A tryptophan on a β-strand marks this binding site, alongside a short run of hydrophobic strand residues and a helix bearing a tyrosine and an arginine. The target is a polymerase beta nucleotidyltransferase domain-containing protein from Methanomicrobiales, and the binder is a 115-residue nanobody.

Target sequence: MAERRLTEKSREAIVRILTRNGADWIAVFGSYARGDAGAASDIDILVRFARKKSLFQLVRIEDELRRALGRDVDLVTENAVSPYLADAIYRDAVVIYDAGGPRISPPHP

Starting nanobody: QLQLVESGGGLVQAGGSMRLSCAASRNIINYNMGWHRQAPGKQRELVAKILSPFTYYADSVKGRFTISRDNTKNTVYLQMNSLKVEDTAVYYCAATEYFTGETYWGQGTQVTVSS

Backbone model:
């Protein structure tokens, strides 16, 4: 039986691979974020890259994730989120990494 | 570990406004913050969450409620406008840690909307 939620090891691998490729914000959505993933579920990842990626680069990153995680991965960039799907994606989404917000411009007391 | 304390609840007439606060016992910079509510006899439901820069609102509150966070004060807010009797519930603050995925809950604050 496949894991219903992402393991800590899987979260770590996702963060490592994506940050190495220039991601500054990463979330998981879909069945793995809800905790109801089945044996055939893809891992759905929402990502923001600091610099725009070509389709070729995205395919290679997705392949690296697939190999590391042992499951199919659906890698969605922030700019590619369909307006029709945005509410469903954001309802499920759980941020697992954010380098860009308060850490870049920390608030004063 | 992380403790969350909600405040600002109370009695309000329909059409009115109220602001809830959620104070965290430590830095919330690496937490997914959200508000849930549980009406009598119903299951707890997600009301709003903040994913900076994105927000999510349940359809029943969209356009009336606004979630915000102030990381310098370790506080999350829920501004509730145009309140309806159906908004009557206990409102819970929730925090989900980025790395572990562990979720922490506050004790809740009662919001009662009278007609």
């Amino acid at each position: 039986m496949a894991e219903r939620r992402l393991t800590e090891k899987s979260r770590e691998a996702i963060v490592r691979i994506l940050t190495r490729n220039g991601a500054d914000w990463i979330a998981v959505f879909g069945s793995y974020a809800r905790g109801d993933a089945g044996a055939a579920s893809d891992i759905d990842i929402l990502v923001r890259f600091a610099r725009k990626k070509s389709l070729f680069q995205l395919v290679r990153i997705e392949d690296e994730l697939r190999r590391a995680l042992g499951r199919d991965v659906d890698l969605v960039t922030e700019n590619a989120v369909s307006p029709y799907l945005a509410d469903a994606i954001y309802r499920d989404a759980v941020v697992i990494y954010d380098a860009g917000g308060p850490r870049i411009s920390p608030p004063h007391p | 570990q992380l403790q969350l304390v909600e405040s600002g609840g109370g009695l309000v007439q329909a059409g009115g406004s109220m602001r809830l606060s959620c104070a965290a016992s430590r830095n919330i910079i690496n937490y997914n913050m959200g508000w849930h509510r549980q009406a009598p006899g119903k299951q707890r439901e997600l009301v709003a969450k903040i994913l900076s820069p994105f927000t999510y609102y349940a359809d029943s509150v969209k356009g009336r409620f606004t979630i915000s966070r102030d990381n310098t004060k370790n506080t999350v807010y829920l501004q509730m406008n145009s309140l309806k009797v159906e908004d009557t519930a206990v409102y819970y603050c929730a925090a989900t840690e980025y790395f572990t995925g562990e979720t922490y809950w506050g004790q809740g604050t009662q919001v009662t909307v009278s007609s």

Every structure and outcome here is a model's prediction, not an experimental measurement. Numbering runs sequentially along each chain rather than following an antibody scheme.

At the start, the nanobody's CDR2 loop spans that tryptophan, target W25, and the helix residues Y90 and R91, while CDR1 and CDR3 meet the target strand from V94 to D98. Each design makes replacements in the parent, meaning the best nanobody so far.

## Design 1: I29L+L51T+G101S

Binder L51 rests against target Y90, A93 and V95, and its backbone hydrogen-bonds to W25. Binder I29 contacts target P102, and binder G101 grazes target R11. In this variant, predicted recognition of the target is far poorer. No reliable pose emerges. Threonine may be too small and polar for leucine's hydrophobic patch, although its effect is not isolated.

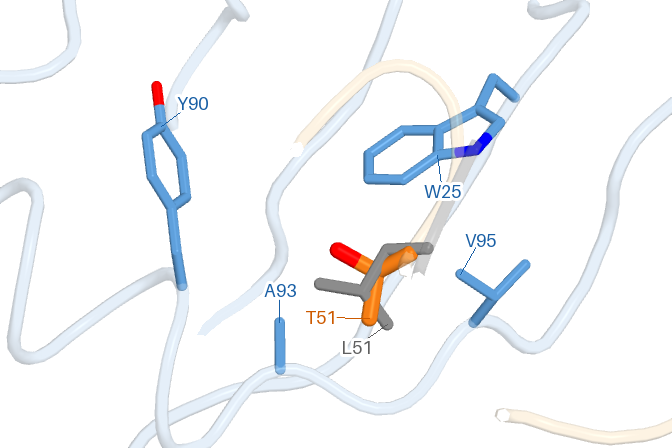
L51T near target W25, Y90, A93 and V95, with the old side chain gray, the new one orange and target residues blue. Here and below, any dashes link polar atoms that lie close in one sampled model; the discussion ignores those that don't recur across predictions.

## Design 2: L51Q+F99Y

The same leucine changes along with binder F99, which brushes target E8 and R11. Applied to the parent, the pair yields a much looser predicted binder, with no dependable placement. Glutamine brings an amide to a nonpolar patch, plausibly a greater disturbance than an extra hydroxyl at the rim.

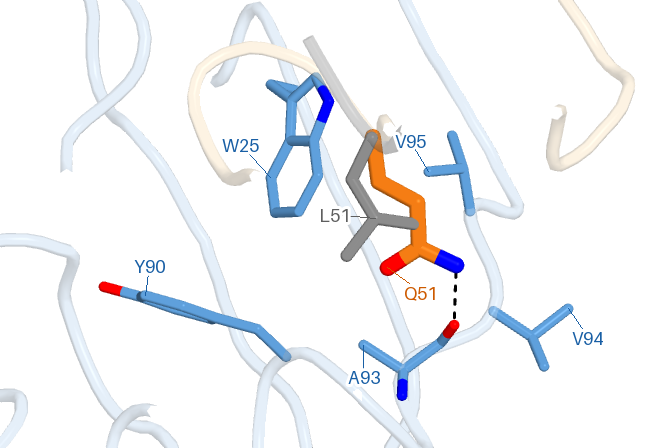
L51Q beside target W25, Y90, A93 and V95.

## Design 3: N30E+K49D+Y56T

Binder K49 hydrogen-bonds to the backbone of target Y90, R91 and A93. Binder Y56 lies against target Y90 and R91, while binder N30 has no lasting contact. Set against the parent, computed affinity comes out far behind, and the pose is uncertain. Backbone carbonyls at a helix end welcome lysine's positive charge and would probably repel aspartate.

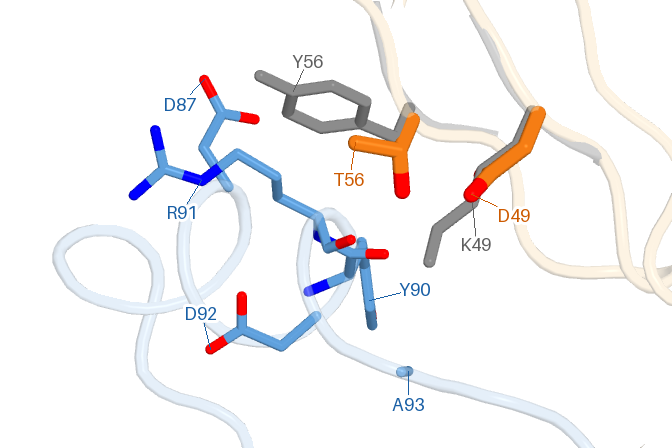
K49D+Y56T overlaid on the parent's pose, near target Y90, R91 and A93.

## Design 4: T55I+T96L+Y98L

Binder Y98 covers the target strand from V95 to D98, and its backbone bonds to target R11. Binder T55 and T96 skim target Y90 and V94, respectively. Compared with the parent, this set is predicted to reduce affinity sharply. No convincing complex forms, perhaps because leucine cannot cover the strand as a broad ring does.

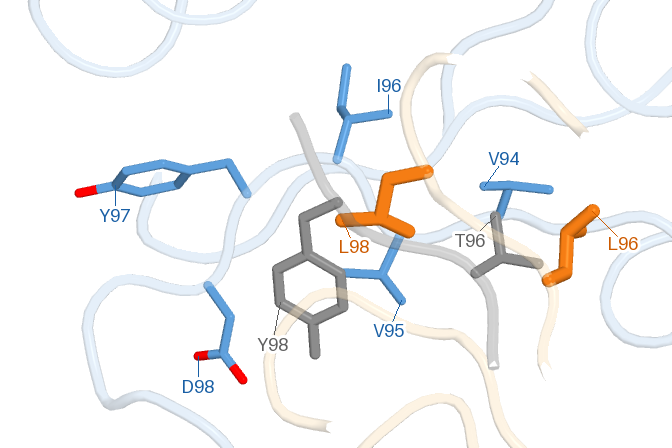
Y98L+T96L along the target strand from V94 to D98.

## Design 5: P53M+F99E

Both old residues make only glancing contact, binder P53 with target W25, R48 and E78, and binder F99 with target E8 and R11. Introduce these replacements and what you get is an improvement in predicted binding, so this becomes the parent.

M53 now packs against the residues that proline only skimmed, and binder S52 trades its hydrogen bond to target W25 for one to D98. Binder E99 remains peripheral. Methionine's flexible reach is a likely explanation, though either replacement could contribute.

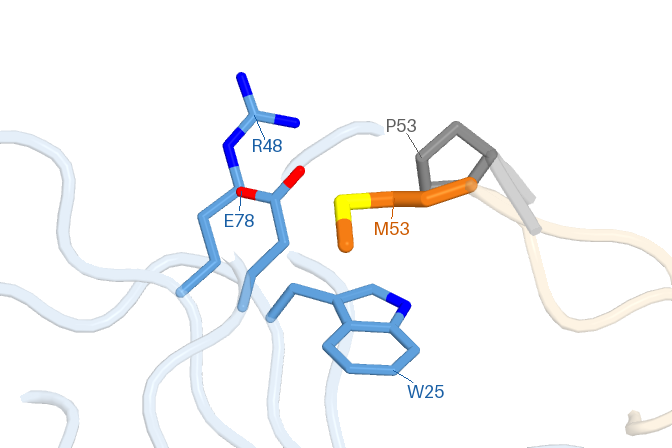
P53M beside target W25, R48 and E78.

## Design 6: N32S+Y98R+T100Y

Binder N32 sits on target V94 and V95 and hydrogen-bonds to the V95 backbone. Binder Y98 covers the same strand, and binder T100 brushes target E8 and R11. With these replacements, modelled binding gets much worse, leaving no trustworthy pose. Serine may fall short of the backbone, while arginine puts charge on a partly hydrophobic surface.

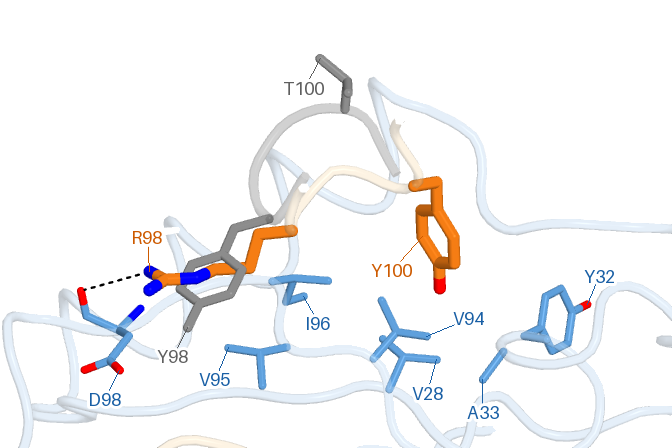
Y98R+T100Y with target residues including V94, V95, I96 and D98.

## Design 7: N32W+G101E

Binder N32, the partner of target V95, now changes with binder G101, which lightly touches target R5 and R11. Predicted recognition is far poorer in this variant, and its position is unresolved. Tryptophan probably cannot reproduce asparagine's compact hydrogen bond to the strand.

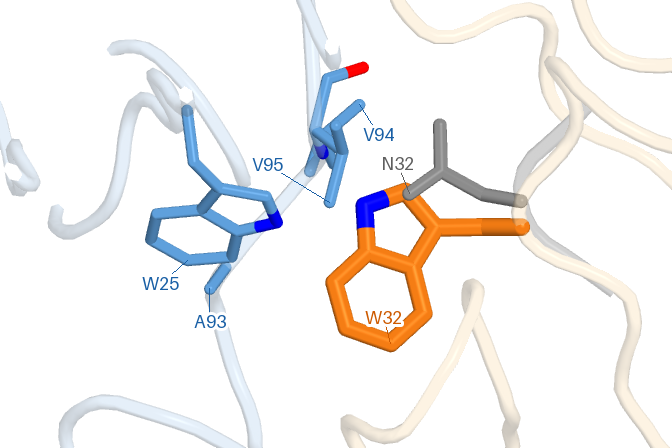
N32W superimposed on the parent's pose, near target W25, A93, V94 and V95.

## Design 8: S52G+F54R

Binder S52 hydrogen-bonds to target D98, and binder F54 lies against target W25, E78 and Y90. This pair yields a tighter predicted binder and is carried forward.

R54 keeps contact with target Y90 and forms a salt bridge with E78, while the binder's G52 backbone bonds to target R103. Arginine seems suited to this mixed surface, offering a hydrocarbon stem to the ring and a charge to the acid. Glycine may also help the loop adjust.

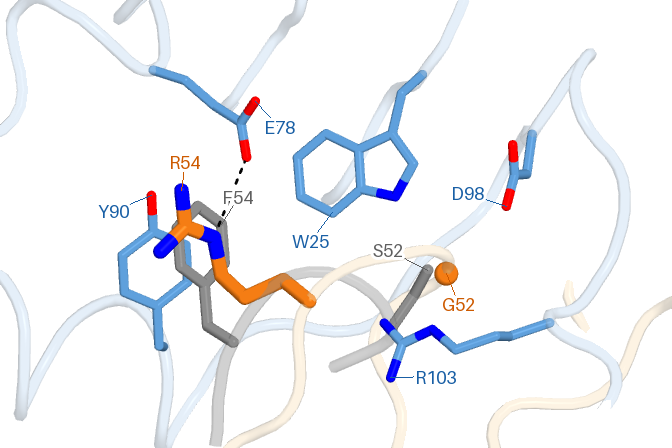
F54R+S52G with target W25, E78, Y90, D98 and R103.

## Design 9: R54F+E99F

Two starting phenylalanines return, replacing binder R54, which pairs with target E78, and binder E99, which now sits against the like-charged target E8. Predicted affinity comes out behind the parent's. The pose shifts, with F54 back on target W25, E78 and Y90, and F99 skimming target E8, R11 and E12. The lost salt bridge is a plausible cost, but F99 may share the blame.

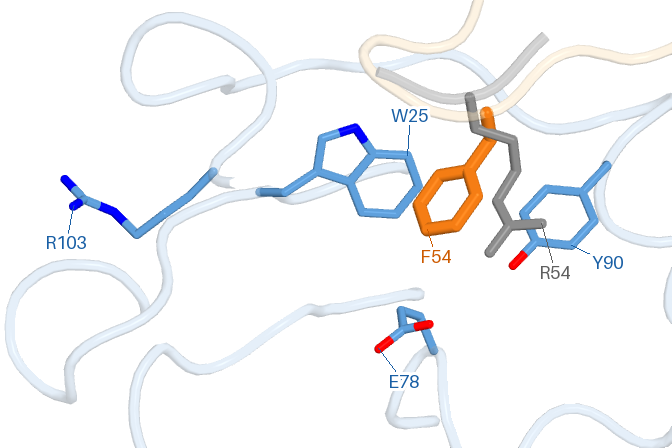
R54F among target W25, E78, Y90 and R103.

## Design 10: L51Y+Y56N+E99Q

Binder L51 and Y56 both contact target Y90, and Y56 now also hydrogen-bonds to target R91. Binder E99 adjoins target E8. Relative to the parent, the combination is predicted to reduce affinity greatly. Without a reliable pose, we can only suspect that tyrosine crowds leucine's patch and asparagine leaves the helix poorly covered.

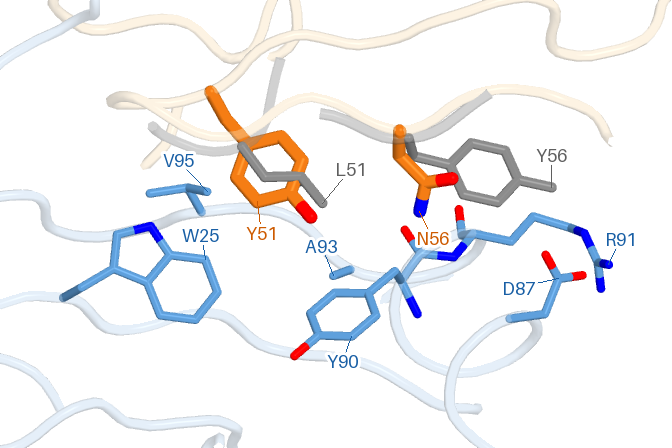
L51Y+Y56N laid over the parent's pose, near target W25, Y90, R91 and V95.

## Design 11: L51Q+G52Q+T55W

Binder L51 occupies its hydrophobic patch, while binder G52 bonds to target R103 and binder T55 just reaches it. Introduce these three replacements and you get a steep decline in computed binding, with no settled pose. Both designs containing L51Q fare badly, which suggests, without proving, that this patch disfavors an amide.

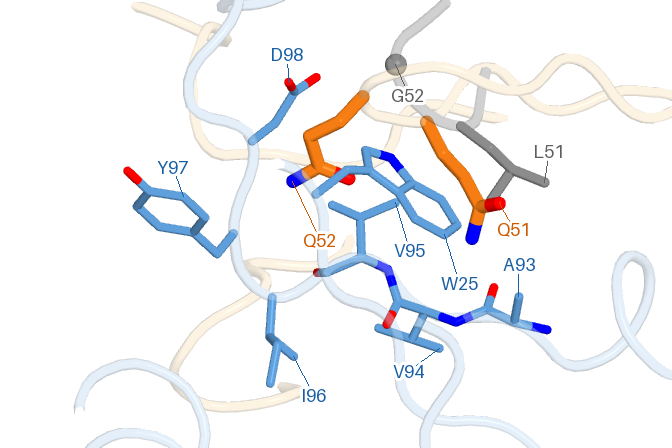
L51Q+G52Q overlaid on the parent's pose, beside target W25, A93, V95 and D98.

## Design 12: N32I+L51V+G52Y

Binder N32 and G52 hydrogen-bond to target V95 and R103, respectively, and binder L51 also leans on V95. When it comes to this set, predicted binding gets much worse, and no clear arrangement emerges. Each replacement is suspect: isoleucine's side chain cannot hydrogen-bond, valine is shorter than leucine, and tyrosine adds bulk where there was none.

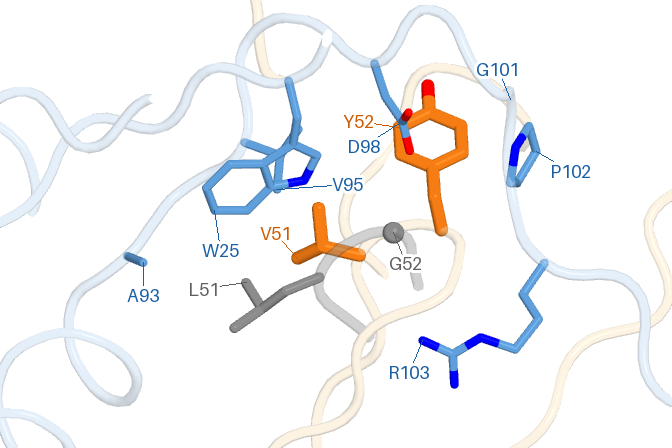
G52Y+L51V placed on the parent's pose, near target W25, V95, D98 and R103.

## Design 13: K49R+Y98F+E99G

Binder K49 engages the target's helix end, Y98 its strand, and E99 its residue E8. In this variant, modelled recognition is far poorer, and the contacts cannot be assigned. Even conservative replacements may upset a precise fit, since arginine changes the hydrogen-bonding geometry and phenylalanine lacks a hydroxyl. Alternatively, glycine may loosen CDR3.

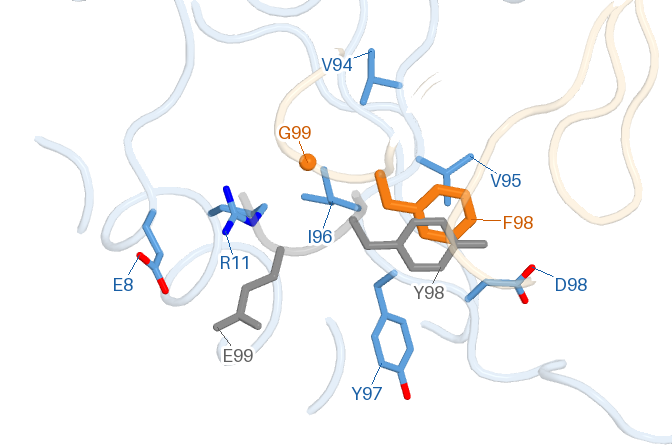
Y98F+E99G with target E8, R11 and the strand from V94 to D98.

## Design 14: R54Y+E99R

Binder R54 pairs with target E78, whereas binder E99 faces a like charge in target E8. These replacements yield a binder predicted to be about equivalent to the parent, which stays in place. Y54 hydrogen-bonds to target E78 and contacts W25 and Y90, and R99 forms a salt bridge with target E8. Tyrosine may substitute adequately, or a gain at one position may offset a loss at the other.

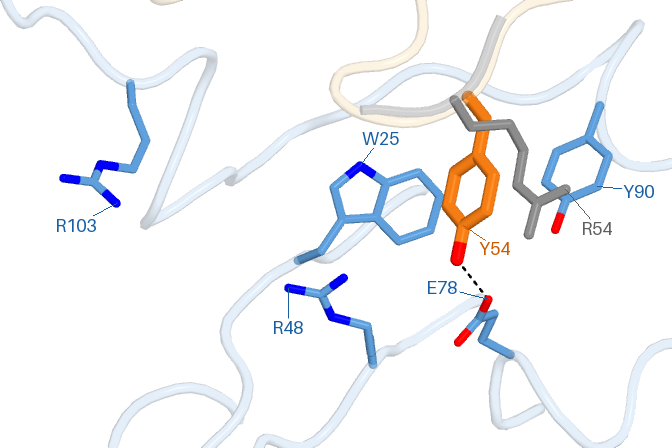
R54Y among target W25, R48, E78 and Y90.

## Design 15: L51I+R54F+Y56L

All three old residues contact target Y90, with binder R54 also bonding to target E78 and binder Y56 to target R91. Expected affinity comes out far behind the parent's, with no credible pose. Hydrophobicity alone seems insufficient, as the set changes three shapes around one ring and removes polar groups.

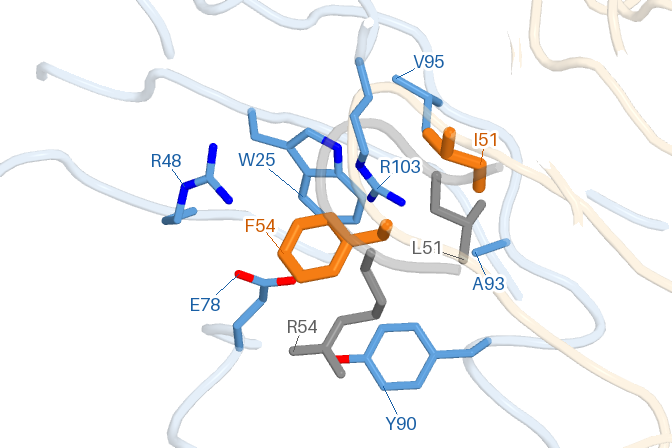
R54F+L51I superimposed on the parent's pose, near target W25, E78, Y90 and V95.

## Design 16: I29N+Y56F+E97R

Binder Y56 lies on target Y90 and R91 and hydrogen-bonds to the latter. Binder I29 now only grazes target P102, and binder E97 has no stable contact. Compared with the parent, this set is predicted to enhance affinity, and it becomes the new parent.

F56 keeps the packing without the hydrogen bond, suggesting that the ring matters more than the hydroxyl. Binder N29 has no persistent partner, and R97 just reaches target R11. These contacts do not clearly explain the gain.

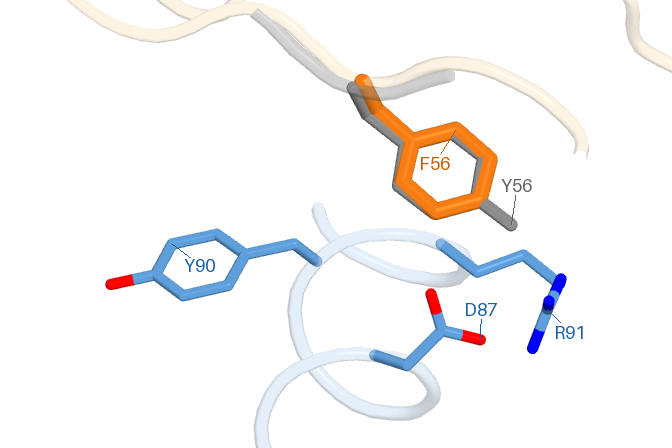
Y56F beside target D87, Y90 and R91.

## Design 17: M53F+R54L+E99F

In this parent, binder M53 rests on target R103 and P107, binder R54 bonds to target E78 and Y90, and binder E99 brushes target E8 and R11. Make these replacements and the result is a decline in predicted binding.

The pose shifts, putting F53 on target W25, R48 and E78, and L54 on W25 and Y90. F99 packs against target E8, R11 and E12 and gains a backbone bond to R11. Binder F56 picks up target D87, but binder Y98 loses target Y97. The added packing may not repay the lost salt bridge.

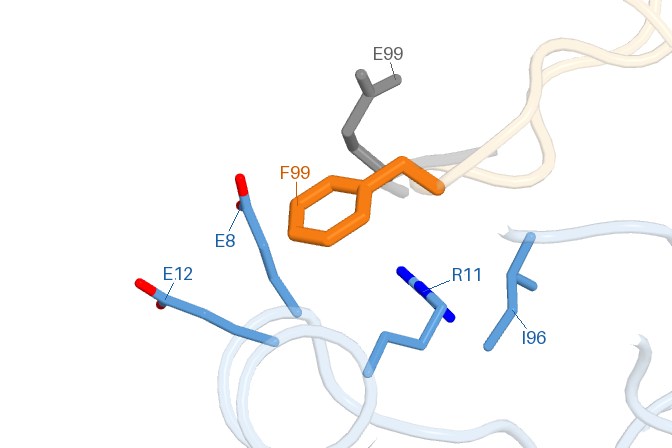
E99F with target E8, R11, E12 and I96.

## Design 18: N32F+K49A+T100F

Binder N32 and K49 both hydrogen-bond to the target backbone, and binder T100 rests on target E8. As for this combination, computed binding gets far worse, and the nanobody has no well-defined placement. Neither a phenyl ring nor a methyl group can supply those bonds, which is a likely cause.

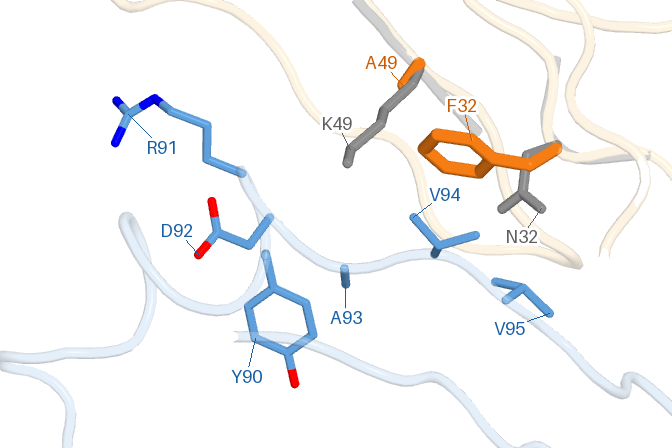
N32F+K49A laid over the parent's pose, along target Y90 to V95.

## Design 19: M53F+R54M+E99F

The old contacts are again binder M53 with target R103 and P107, R54 with target E78 and Y90, and E99 faintly with target E8 and R11. In this variant, predicted recognition is poorer, so the parent stands. F53 moves onto target W25, R48 and E78, M54 keeps only Y90, and F99 makes marginal contact. Methionine offers length without charge, pointing again to the bond with target E78, although the two phenylalanines cloud that inference.

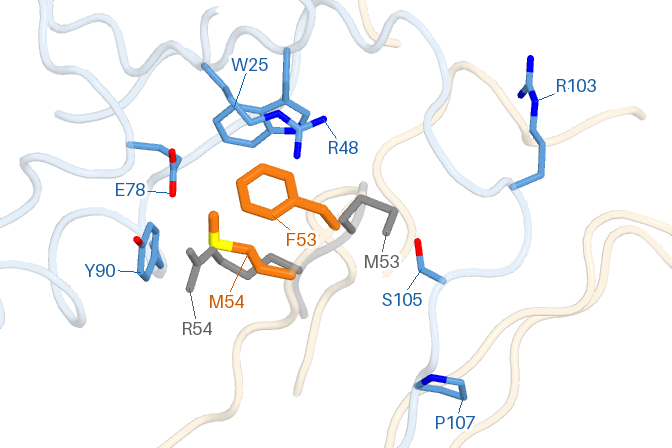
M53F+R54M with target W25, R48, E78, Y90, R103 and P107.

## What the target asks of a binder

The best overall is design 16, predicted to bind far better than the start and with a confidently modelled interface. It carries I29N+S52G+P53M+F54R+Y56F+E97R+F99E.

Final nanobody: QLQLVESGGGLVQAGGSMRLSCAASRNINNYNMGWHRQAPGKQRELVAKILGMRTFYADSVKGRFTISRDNTKNTVYLQMNSLKVEDTAVYYCAATRYETGETYWGQGTQVTVSS

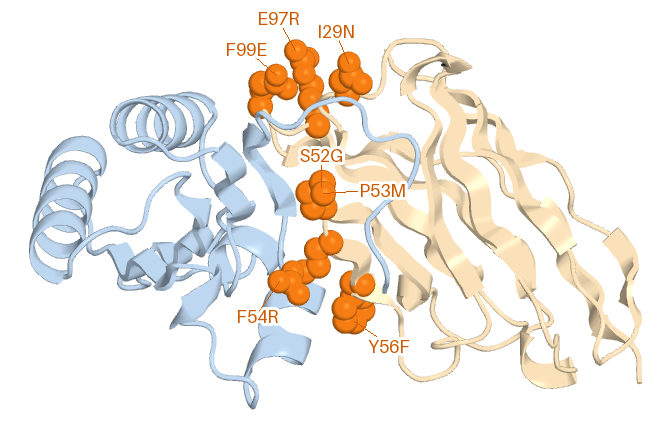
The whole final complex, with the target pale blue, the binder pale orange and side chains that differ from the start as orange spheres.

The predictions favor keeping four binder residues: N32 for a compact hydrogen bond to the target's V95 backbone, K49 for the helix end, L51 for the patch formed by target Y90, A93 and V95, and Y98 for covering the strand. Every design that alters any of them fares far worse, even with similar side chains, though none is ever replaced alone.

Around that core, the predictions favor a phenyl ring at binder position 56 against target Y90 and R91, and a side chain at 54 that can both lie on Y90 and bond to target E78, namely arginine or possibly tyrosine. Glycine at binder position 52 and flexible methionine at 53 accompany gains and end up meeting the target loop around R103. At the rim, binder position 99 appears to accept either charge. The predictions disfavor pairing a purely nonpolar residue at 54 with phenylalanine at 99 and, above all, disturbing the side chains that hold the target's backbone and hydrophobic strand.